Designing an antibody Fv against an OmpR family response regulator

An arginine on one of the target's helices is the landmark of this binding site, with several residues of a single antibody loop gathered around it. The target is a DNA-binding response regulator of the OmpR family from Salinibacter ruber, and the binder is an antibody Fv, a pair of heavy and light variable domains. All structures and binding effects here are computed, not measured.

Target sequence: MNDTQARILLIEGNEVHARATRNCLEKWHDVVLSSSVEEALDRFVPSDFDLLIIDWRLPGESGLSFAHDLQEGLGGEDLPIMMQTSEDRAKYVREAVEAGVDDYVVKPVRCETLRERVALLLEPSPACPQIAL

Starting design: VH: DVQLQESGPSLVKPSQTLSLTCSVTGDSITSYDWSWIRKFPGNRLEYMGYVYDDGDAFYNPSLKSRISITRDTSKNQYYLDLNSVTTEDTATYYCANDGGSYWGQGTLVTVSA VL: DIVLTQSPATLSVTPGNSVSLSCRASQSVYFIVHWYQQKSHESPRLLIKYASYLESGIPSRFRGRGRGTRFRLSINSVETEDFGMYFCQQTFTETSTFGGGTKLEIK

A model of the two together, with the target as the first chain:
């Protein structure tokens, strides 16, 4: 394979969880860690990544708020967003999708499941770049 | 450990109001959003509506003019009222939390003259 | 309303074999599909939420997958306790809908 890696931005405030998530993915992808939205934006441009994995609850700006910012033209409208949380109620999942979140991971998640869902988000979607409607 | 139990009449006449109670034990009803679902003869399931943890409700538009879902936090119960029933409302009625992890056992309600 | 079409309507299988059940949505529901089992005289039992997340206490022989309009529930090495009705549900819209069900029966 000539292009074997995607570049994934992982924003997770808990260091142990962040490393566990990277461990699930790093064999296949370049996973860049950040502990907050603010730290990530100080170091990186979101459009330089193929996927954002972000926790809903973060120090500072929440994952949901950042998803909103990206959809409102902060340079990343085409960046797939995977949100992580322990919350699984339908109201909150719908709220995340309305904010532009493309997938929702209910913790705890098995590495095999996480890898499969990441792969789906990284697949090209020529007919439907966003299915928010 | 959360348990739900439906109660109410098993027979209702056409044009009357069907009233059911869901009794919840093992947790407070303010901890979840709560739904009513019914199963018609022939195994078709219909989502009727729910009440949020703050007491606001959503109703399936197909039932909107006839349905009310309410709760009583002091009794740890929530309720279904379905007005102006017809024989087409004959079904097994279930209460459940909105996430679908907890279901009552279901109660068959027959609407006939 | 979003229509969920389950196929086949009935699936006959010998215990020990594997099966796959289909659920197709009339429009995209993203990943927001859940799977239930209902045996005779029992309430529905949640198996899979949000396409592929196995509910606590559900055996690992159950696996969900799908996104958009096409979803599948797989059962690896069917056991005698697995026979019954299977329903998919979407909660992408507030007016949630269920599929018509697939009956899994012994061959």
């Amino acid at each position: 394979m000539n292009d074997t890696q995607a570049r994934i931005l992982l924003i997770e405030g808990n260091e142990v969880h962040a490393r566990a998530t990277r461990n699930c993915l790093e064999k296949w992808h370049d996973v860049v860690l950040s502990s907050s939205v603010e730290e990530a934006l100080d170091r990186f441009v979101p459009s330089d990544f193929d996927l954002l994995i972000i926790d809903w609850r973060l120090p500072g700006e929440s994952g949901l708020s950042f998803a909103h910012d990206l959809q409102e033209g902060l340079g990343g409208e085409d960046l797939p967003i995977m949100m992580q949380t322990s919350e699984d109620r339908a109201k909150y999942v719908r709220e995340a999708v309305e904010a532009g979140v493309d997938d929702y991971v209910v913790k705890p998640v098995r590495c095999e499941t996480l890898r499969e869902r990441v792969a789906l988000l990284l697949e090209p979607s020529p007919a439907c770049p966003q299915i928010a409607l | 450990d959360v348990q739900l139990q439906e109660s109410g009449p098993s027979l209702v006449k056409p044009s009357q109001t069907l009233s059911l109670t869901c009794s919840v034990t093992g947790d407070s009803i303010t901890s979840y959003d709560w739904s009513w679902i019914r199963k018609f003869p022939g195994n078709r399931l219909e989502y009727m509506g729910y009440v949020y943890d703050d007491g606001d409700a959503f109703y399936n538009p197909s039932l909107k003019s006839r349905i009310s879902i309410t709760r009583d936090t002091s009794k740890n119960q929530y309720y279904l009222d379905l007005n102006s029933v017809t024989t087409e409302d004959t079904a097994t009625y279930y209460c459940a939390n909105d996430g679908g992890s907890y279901w009552g056992q279901g109660t068959l309600v027959t609407v006939s003259a | 309303d979003i229509v969920l079409t389950q196929s086949p309507a009935t699936l006959s299988v010998t215990p020990g074999n594997s099966v796959s059940l289909s659920c197709r949505a009339s429009q995209s529901v993203y990943f927001i599909v859940h799977w239930y089992q209902q045996k005779s005289h029992e309430s529905p039992r949640l198996l899979i939420k949000y396409a592929s997340y196995l509910e606590s206490g559900i055996p690992s022989r159950f696996r969900g997958r799908g996104r958009g309009t096409r979803f599948r529930l797989s059962i690896n090495s069917v056991e005698t306790e697995d026979f019954g009705m299977y329903f998919c549900q979407q909660t992408f819209t507030e007016t949630s809908t269920f599929g018509g069900g697939t009956k899994l029966e012994i061959k």

Numbering runs sequentially along each chain rather than following an antibody scheme. Binder residues are labelled heavy or light, and unlabelled residues belong to the target.

That arginine is Arg117, and the loop is CDR-L2. Nearby, CDR-L1 covers a hydrophobic patch around Val93 and Val97, while the heavy chain meets Arg89, Lys91 and Arg94. Each trial edits the running best and is compared with it.

Trial 1. Light Thr91Arg changes a CDR-L3 residue whose backbone hydrogen-bonds to Arg94. The edit is predicted to be tolerated, with no real gain, and is not kept. The new arginine rests against Ala90 and retains the backbone bond, which probably depends little on the side chain.

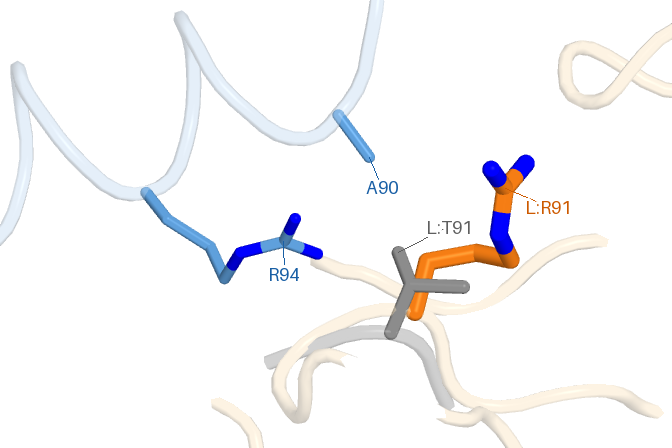
Light Thr91Arg beside Ala90 and Arg94, with the old side chain in gray, the new one in orange and target residues in blue. The close-ups each come from a single predicted structure, whose polar contacts are dashed; the text counts only contacts that most of the models share.

Trial 2. Light Phe31Arg replaces the CDR-L1 ring that lies against Val93, Val97, Asp102, Asp103 and Tyr104. This is predicted to be severely damaging, so the running best stands. The model cannot place the variant reliably. Despite the nearby aspartates, a flexible, charged side chain is probably a poor cover for the valines.

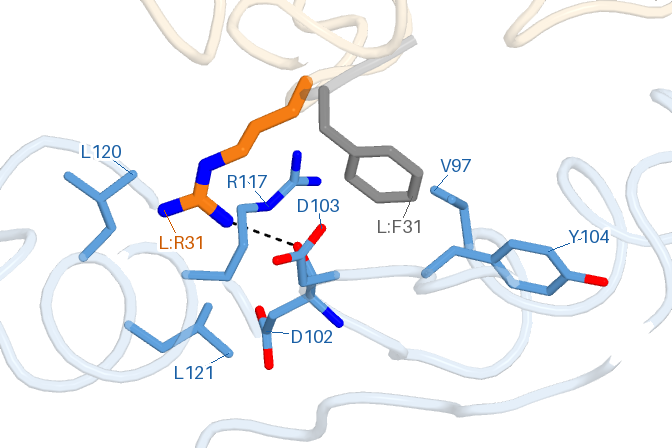
Light Phe31Arg with Val97, Asp102, Asp103 and Tyr104.

Trial 3. Light Tyr30Lys + light Phe31Leu changes the same ring and its neighbour, which touches Val97 and Ile131. The pair is predicted to be strongly damaging and is dropped. The lysine keeps Val97 and bonds to the Val101 backbone, but the leucine leaves the valines and touches Asp103 and Arg117. Hydrophobicity alone may not replace a broad ring, although either edit could be responsible.

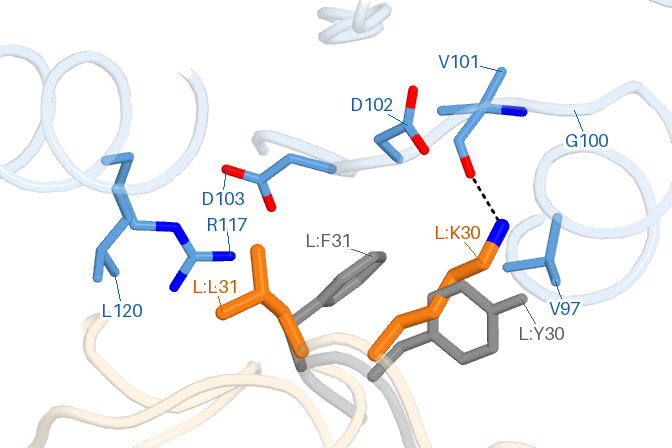
Light Tyr30Lys + light Phe31Leu near Val97, Val101, Asp103 and Arg117.

Trial 4. Heavy Tyr50Asn shortens a CDR-H2 side chain that hydrogen-bonds to Arg94. Predicted to be advantageous, it gives the new running best. The asparagine has no lasting contact with the target, so direct contacts do not explain the gain. Perhaps accommodating the bulky tyrosine costs more than its hydrogen bond returns.

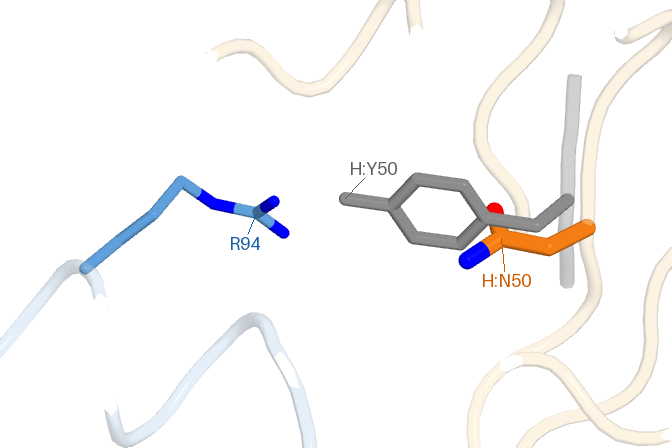
Heavy Tyr50Asn shown with Arg94.

Trial 5. Light Ile32Met + light Ser52Gln lengthens residues that touch Val93 and hydrogen-bond to Arg117, respectively. The combination is predicted to be damaging and is set aside. The methionine spreads over Ala90, Val93 and Arg94, and the glutamine still bonds to Arg117. However, light Tyr53 loses its Arg117 bond and Thr113 contact, and light Arg65 loses a salt bridge to Glu116. The longer side chains may gain contacts at their neighbours' expense.

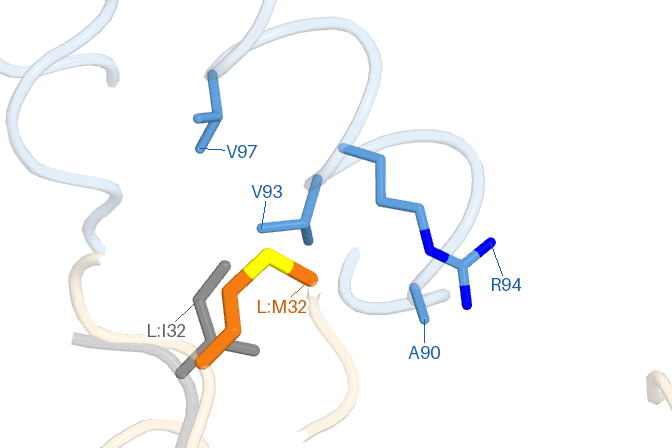
Light Ile32Met with Ala90, Val93, Arg94 and Val97.

Trial 6. Light Tyr53Gln replaces a CDR-L2 tyrosine that lies against Val109, Thr113 and Arg117 and hydrogen-bonds to Arg117 and the Tyr104 backbone. The predicted effect is neutral, leaving the running best unchanged. Glutamine touches Val105 and bonds to the backbones of Tyr104 and Val106. An amide suits exposed strand backbone, which may offset the lost packing and a broken salt bridge between light Lys49 and Asp88.

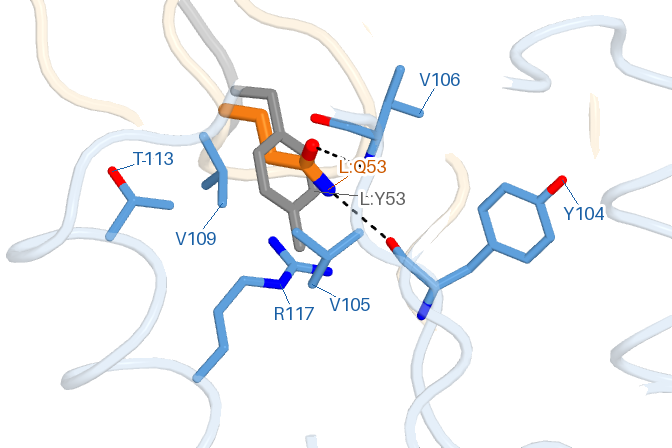
Light Tyr53Gln among Tyr104, Val105, Val106 and Arg117.

Trial 7. Light Ser52Lys + light Tyr53Asp puts opposite charges in place of adjacent side chains that hydrogen-bond to Arg117. Together they are predicted to be severely damaging, and neither is kept. No dependable bound structure emerges. Arg117 might repel the lysine, and aspartate might fit poorly beside the target's valines.

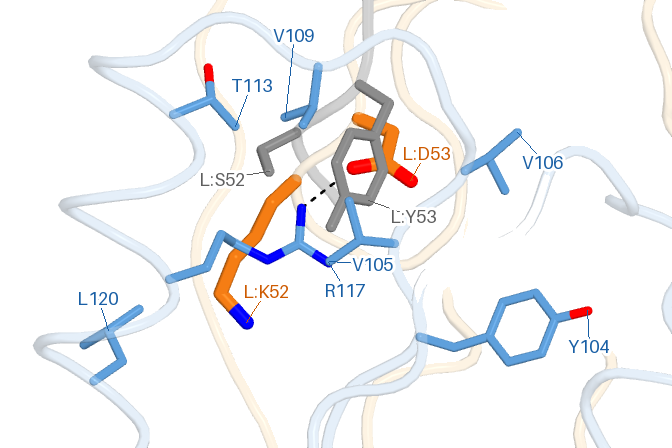
Light Ser52Lys + light Tyr53Asp with Val105, Val109, Thr113 and Arg117.

Trial 8. Heavy Ala57Thr + light Tyr53Asp pairs the same replacement of the tyrosine beside Arg117 with an edit at a position lacking stable target contact. The result is predicted to be highly damaging and is discarded. The threonine stays clear of the target, while the aspartate forms a salt bridge with Arg117 but gives up the ring's packing and the Tyr104 bond. Aspartate is the likelier cause, since a salt bridge need not repay the cost of taking a charge out of water.

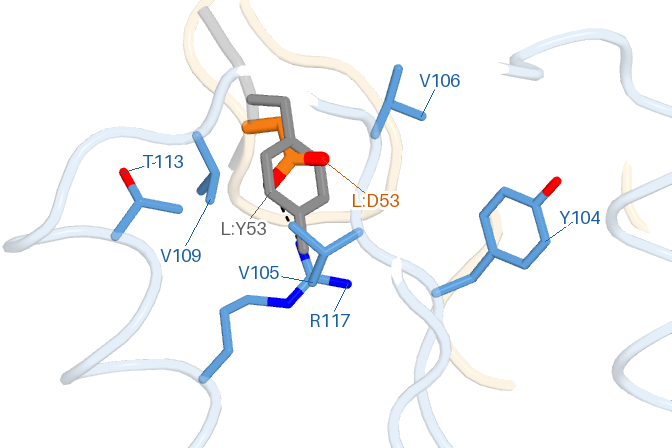
Light Tyr53Asp alongside Tyr104, Val109, Thr113 and Arg117.

Trial 9. Light Tyr50Leu + light Tyr53Asn removes both CDR-L2 rings. Light Tyr50 touches Asp88, Val93 and Val106, bonds to the Asp88 backbone, and holds Arg117 through its own backbone. The pair is predicted to be tolerated, without enough benefit to carry forward. Leucine lies against Val93 and Tyr104 and keeps the Arg117 bond, while asparagine only grazes the target. New contacts from heavy Asp33 to Arg89 and heavy Asp98 to Ala90 may compensate.

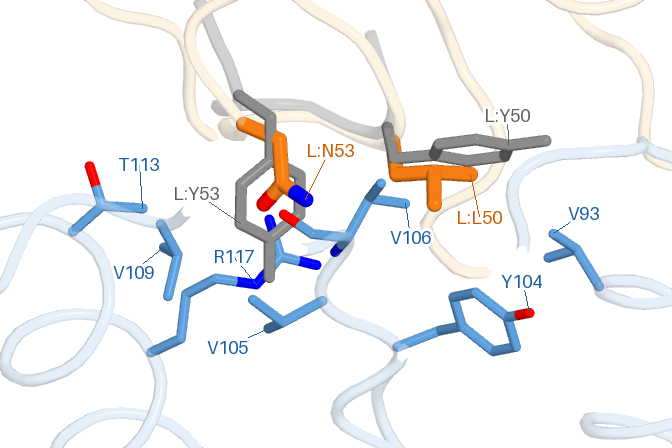
Light Tyr50Leu + light Tyr53Asn near Val93, Tyr104, Val106 and Arg117.

Trial 10. Light Tyr30Arg + light Glu94Asp alters a ring resting on Val97 and a CDR-L3 acid that brushes Arg94. Predicted to be damaging, these edits go no further. The arginine forms a salt bridge with Asp102 and bonds to the Val101 backbone, and the aspartate pairs with Arg94. Such charge pairs compete with water and may be worth less than the lost Val97 packing.

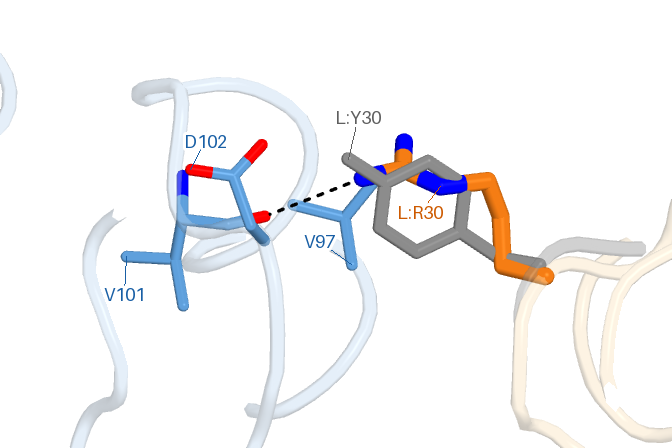
Light Tyr30Arg with Val97, Val101 and Asp102.

Trial 11. Light Tyr53Asn + light Phe92Ile changes the tyrosine against Arg117 and a ring that skims Arg94 and Val97. This pairing is predicted to be damaging, so the running best holds. Asparagine touches Val105 and bonds to the Val106 backbone, while isoleucine remains peripheral. The same asparagine appears in trial 9, suggesting that its companion edit matters, but the contacts do not show how.

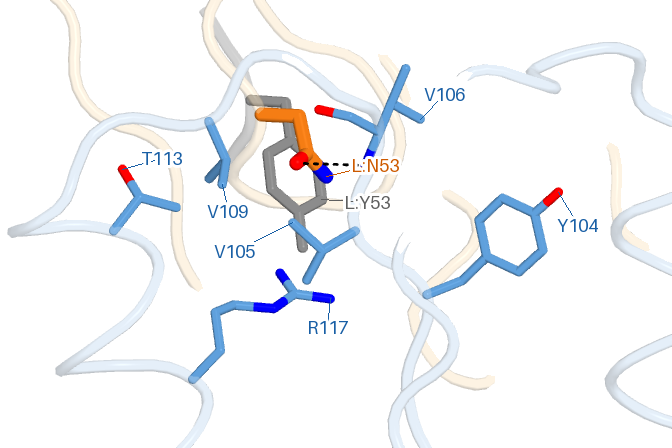
Light Tyr53Asn beside Val105, Val106 and Arg117.

Trial 12. Light Tyr50Asp puts an acid in place of the ring touching Asp88, Val93 and Val106. The edit is predicted to be damaging and is rejected. Of this residue's contacts, only the backbone bond to Arg117 survives, and light Lys49 also loses Asp88. A short carboxylate probably covers the valines poorly and may repel Asp88.

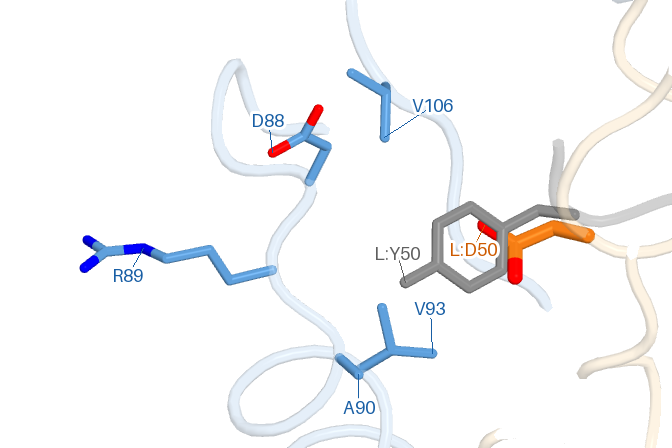
Light Tyr50Asp among Asp88, Val93 and Val106.

Trial 13. Light Ser52Gln + light Thr91Trp enlarges the serine bonded to Arg117 and the threonine whose backbone holds Arg94. The change is predicted to be strongly damaging and is not adopted. Both bonds persist and the tryptophan touches Ala90, but light Tyr50 and light Tyr53 lose their bonds to Arg117, and light Arg67 brings a like charge close to it. The resemblance to trial 5 suggests that glutamine crowds this network, though it is never tested alone.

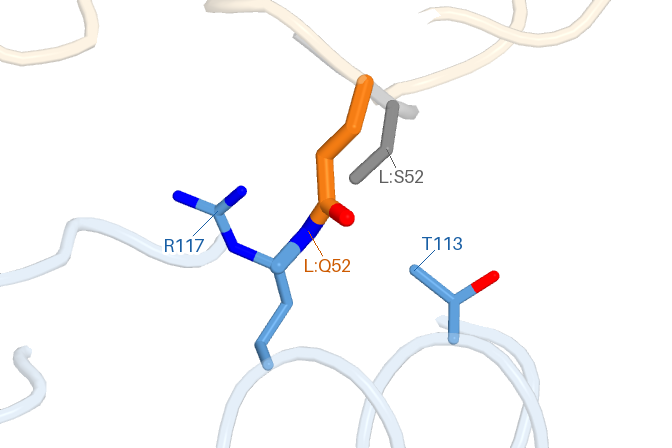
Light Ser52Gln with Thr113 and Arg117.

Trial 14. Heavy Tyr52Phe + light Tyr50Arg edits a ring against Lys91 and the ring beside Asp88, Val93 and Val106. The pair is predicted to be tolerated but does not displace the running best. Phenylalanine keeps the Lys91 contact, while arginine lies along Val93, Tyr104 and Val106 and bonds to the Tyr104 backbone. Like leucine, its long stem may supply the nonpolar surface that aspartate lacks.

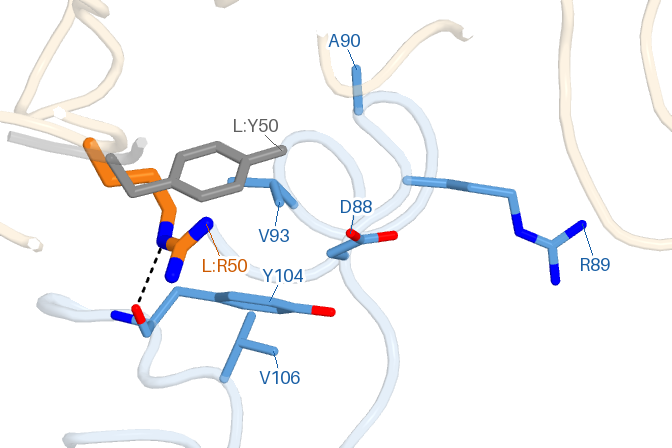
Light Tyr50Arg near Asp88, Val93, Tyr104 and Val106.

Trial 15. Heavy Gly99Pro + light Ala51Met changes a CDR-H3 glycine with no persistent target contact and a CDR-L2 alanine that just reaches Arg117. This is predicted to be advantageous, and both edits enter the running best. Proline meets Arg89 and Ala90, methionine lies against Arg117, and heavy Asp98 forms a backbone bond with Ala90. Proline may stiffen its loop while methionine adds packing, but their contributions cannot be separated.

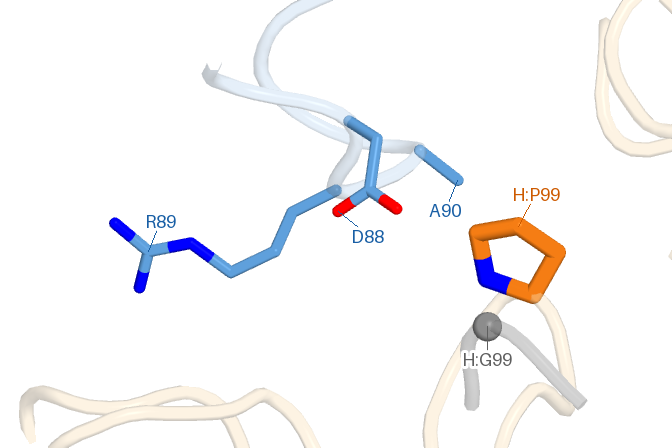
Heavy Gly99Pro with Asp88, Arg89 and Ala90.

Trial 16. Light Thr91Val + light Phe92Leu replaces the threonine that now touches Ala90 as well as bonding to Arg94, and the ring skimming Arg94 and Val97. The pair is predicted to be advantageous and is carried forward. Valine keeps the threonine's contacts, and the leucine backbone also bonds to Arg94. Heavy Asp33 gains salt bridges to Arg89 and Lys91, while heavy Pro99 leaves Arg89 and Ala90 and sits against Asp88. The benefit may come from a resettling of both chains, with neither edit isolated.

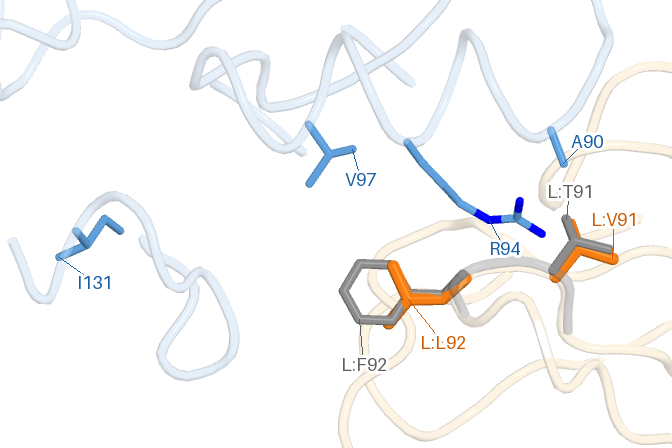
Light Thr91Val + light Phe92Leu beside Ala90, Arg94 and Val97.

The overall best design carries heavy Tyr50Asn + heavy Gly99Pro + light Ala51Met + light Thr91Val + light Phe92Leu. Together these are predicted to be highly advantageous over the start, with a confidently modelled interface.

Final design: VH: DVQLQESGPSLVKPSQTLSLTCSVTGDSITSYDWSWIRKFPGNRLEYMGNVYDDGDAFYNPSLKSRISITRDTSKNQYYLDLNSVTTEDTATYYCANDPGSYWGQGTLVTVSA VL: DIVLTQSPATLSVTPGNSVSLSCRASQSVYFIVHWYQQKSHESPRLLIKYMSYLESGIPSRFRGRGRGTRFRLSINSVETEDFGMYFCQQVLTETSTFGGGTKLEIK

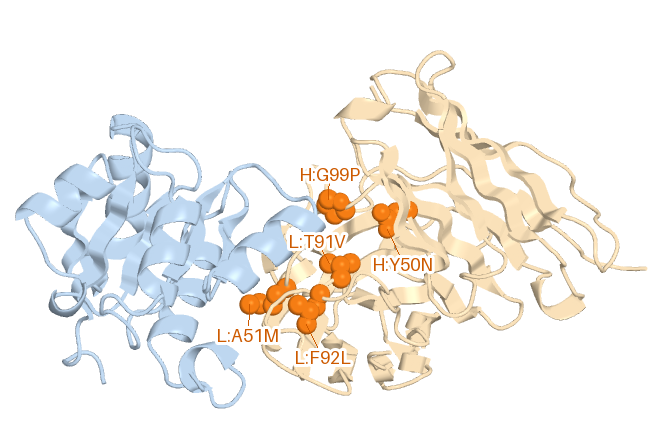
The whole final complex, with the target pale blue, the binder pale orange and side chains that differ from the start as orange spheres.

The predictions favor nonpolar cover for Val93 and Val97, supplied by light Phe31 with light Tyr30 and light Ile32 beside it. Around Arg117, they favor a small light Ser52 within a loop that packs well. Light position 50 appears to need a substantial carbon surface, from tyrosine, leucine or arginine, and light position 53 accepts tyrosine or glutamine bonded to the target's strand.

Elsewhere, the favored design combines heavy Pro99 with light Met51, offers CDR-L3 backbone to Arg94 using light Val91 and light Leu92, and has asparagine at heavy position 50. Its heavy Asp33 and heavy Asp53 face Arg89 and Lys91. The predictions argue against arginine at light position 31, aspartate at light positions 50 and 53, and, more tentatively, long side chains at light position 52. On this surface, a new salt bridge is not expected to make up for lost packing.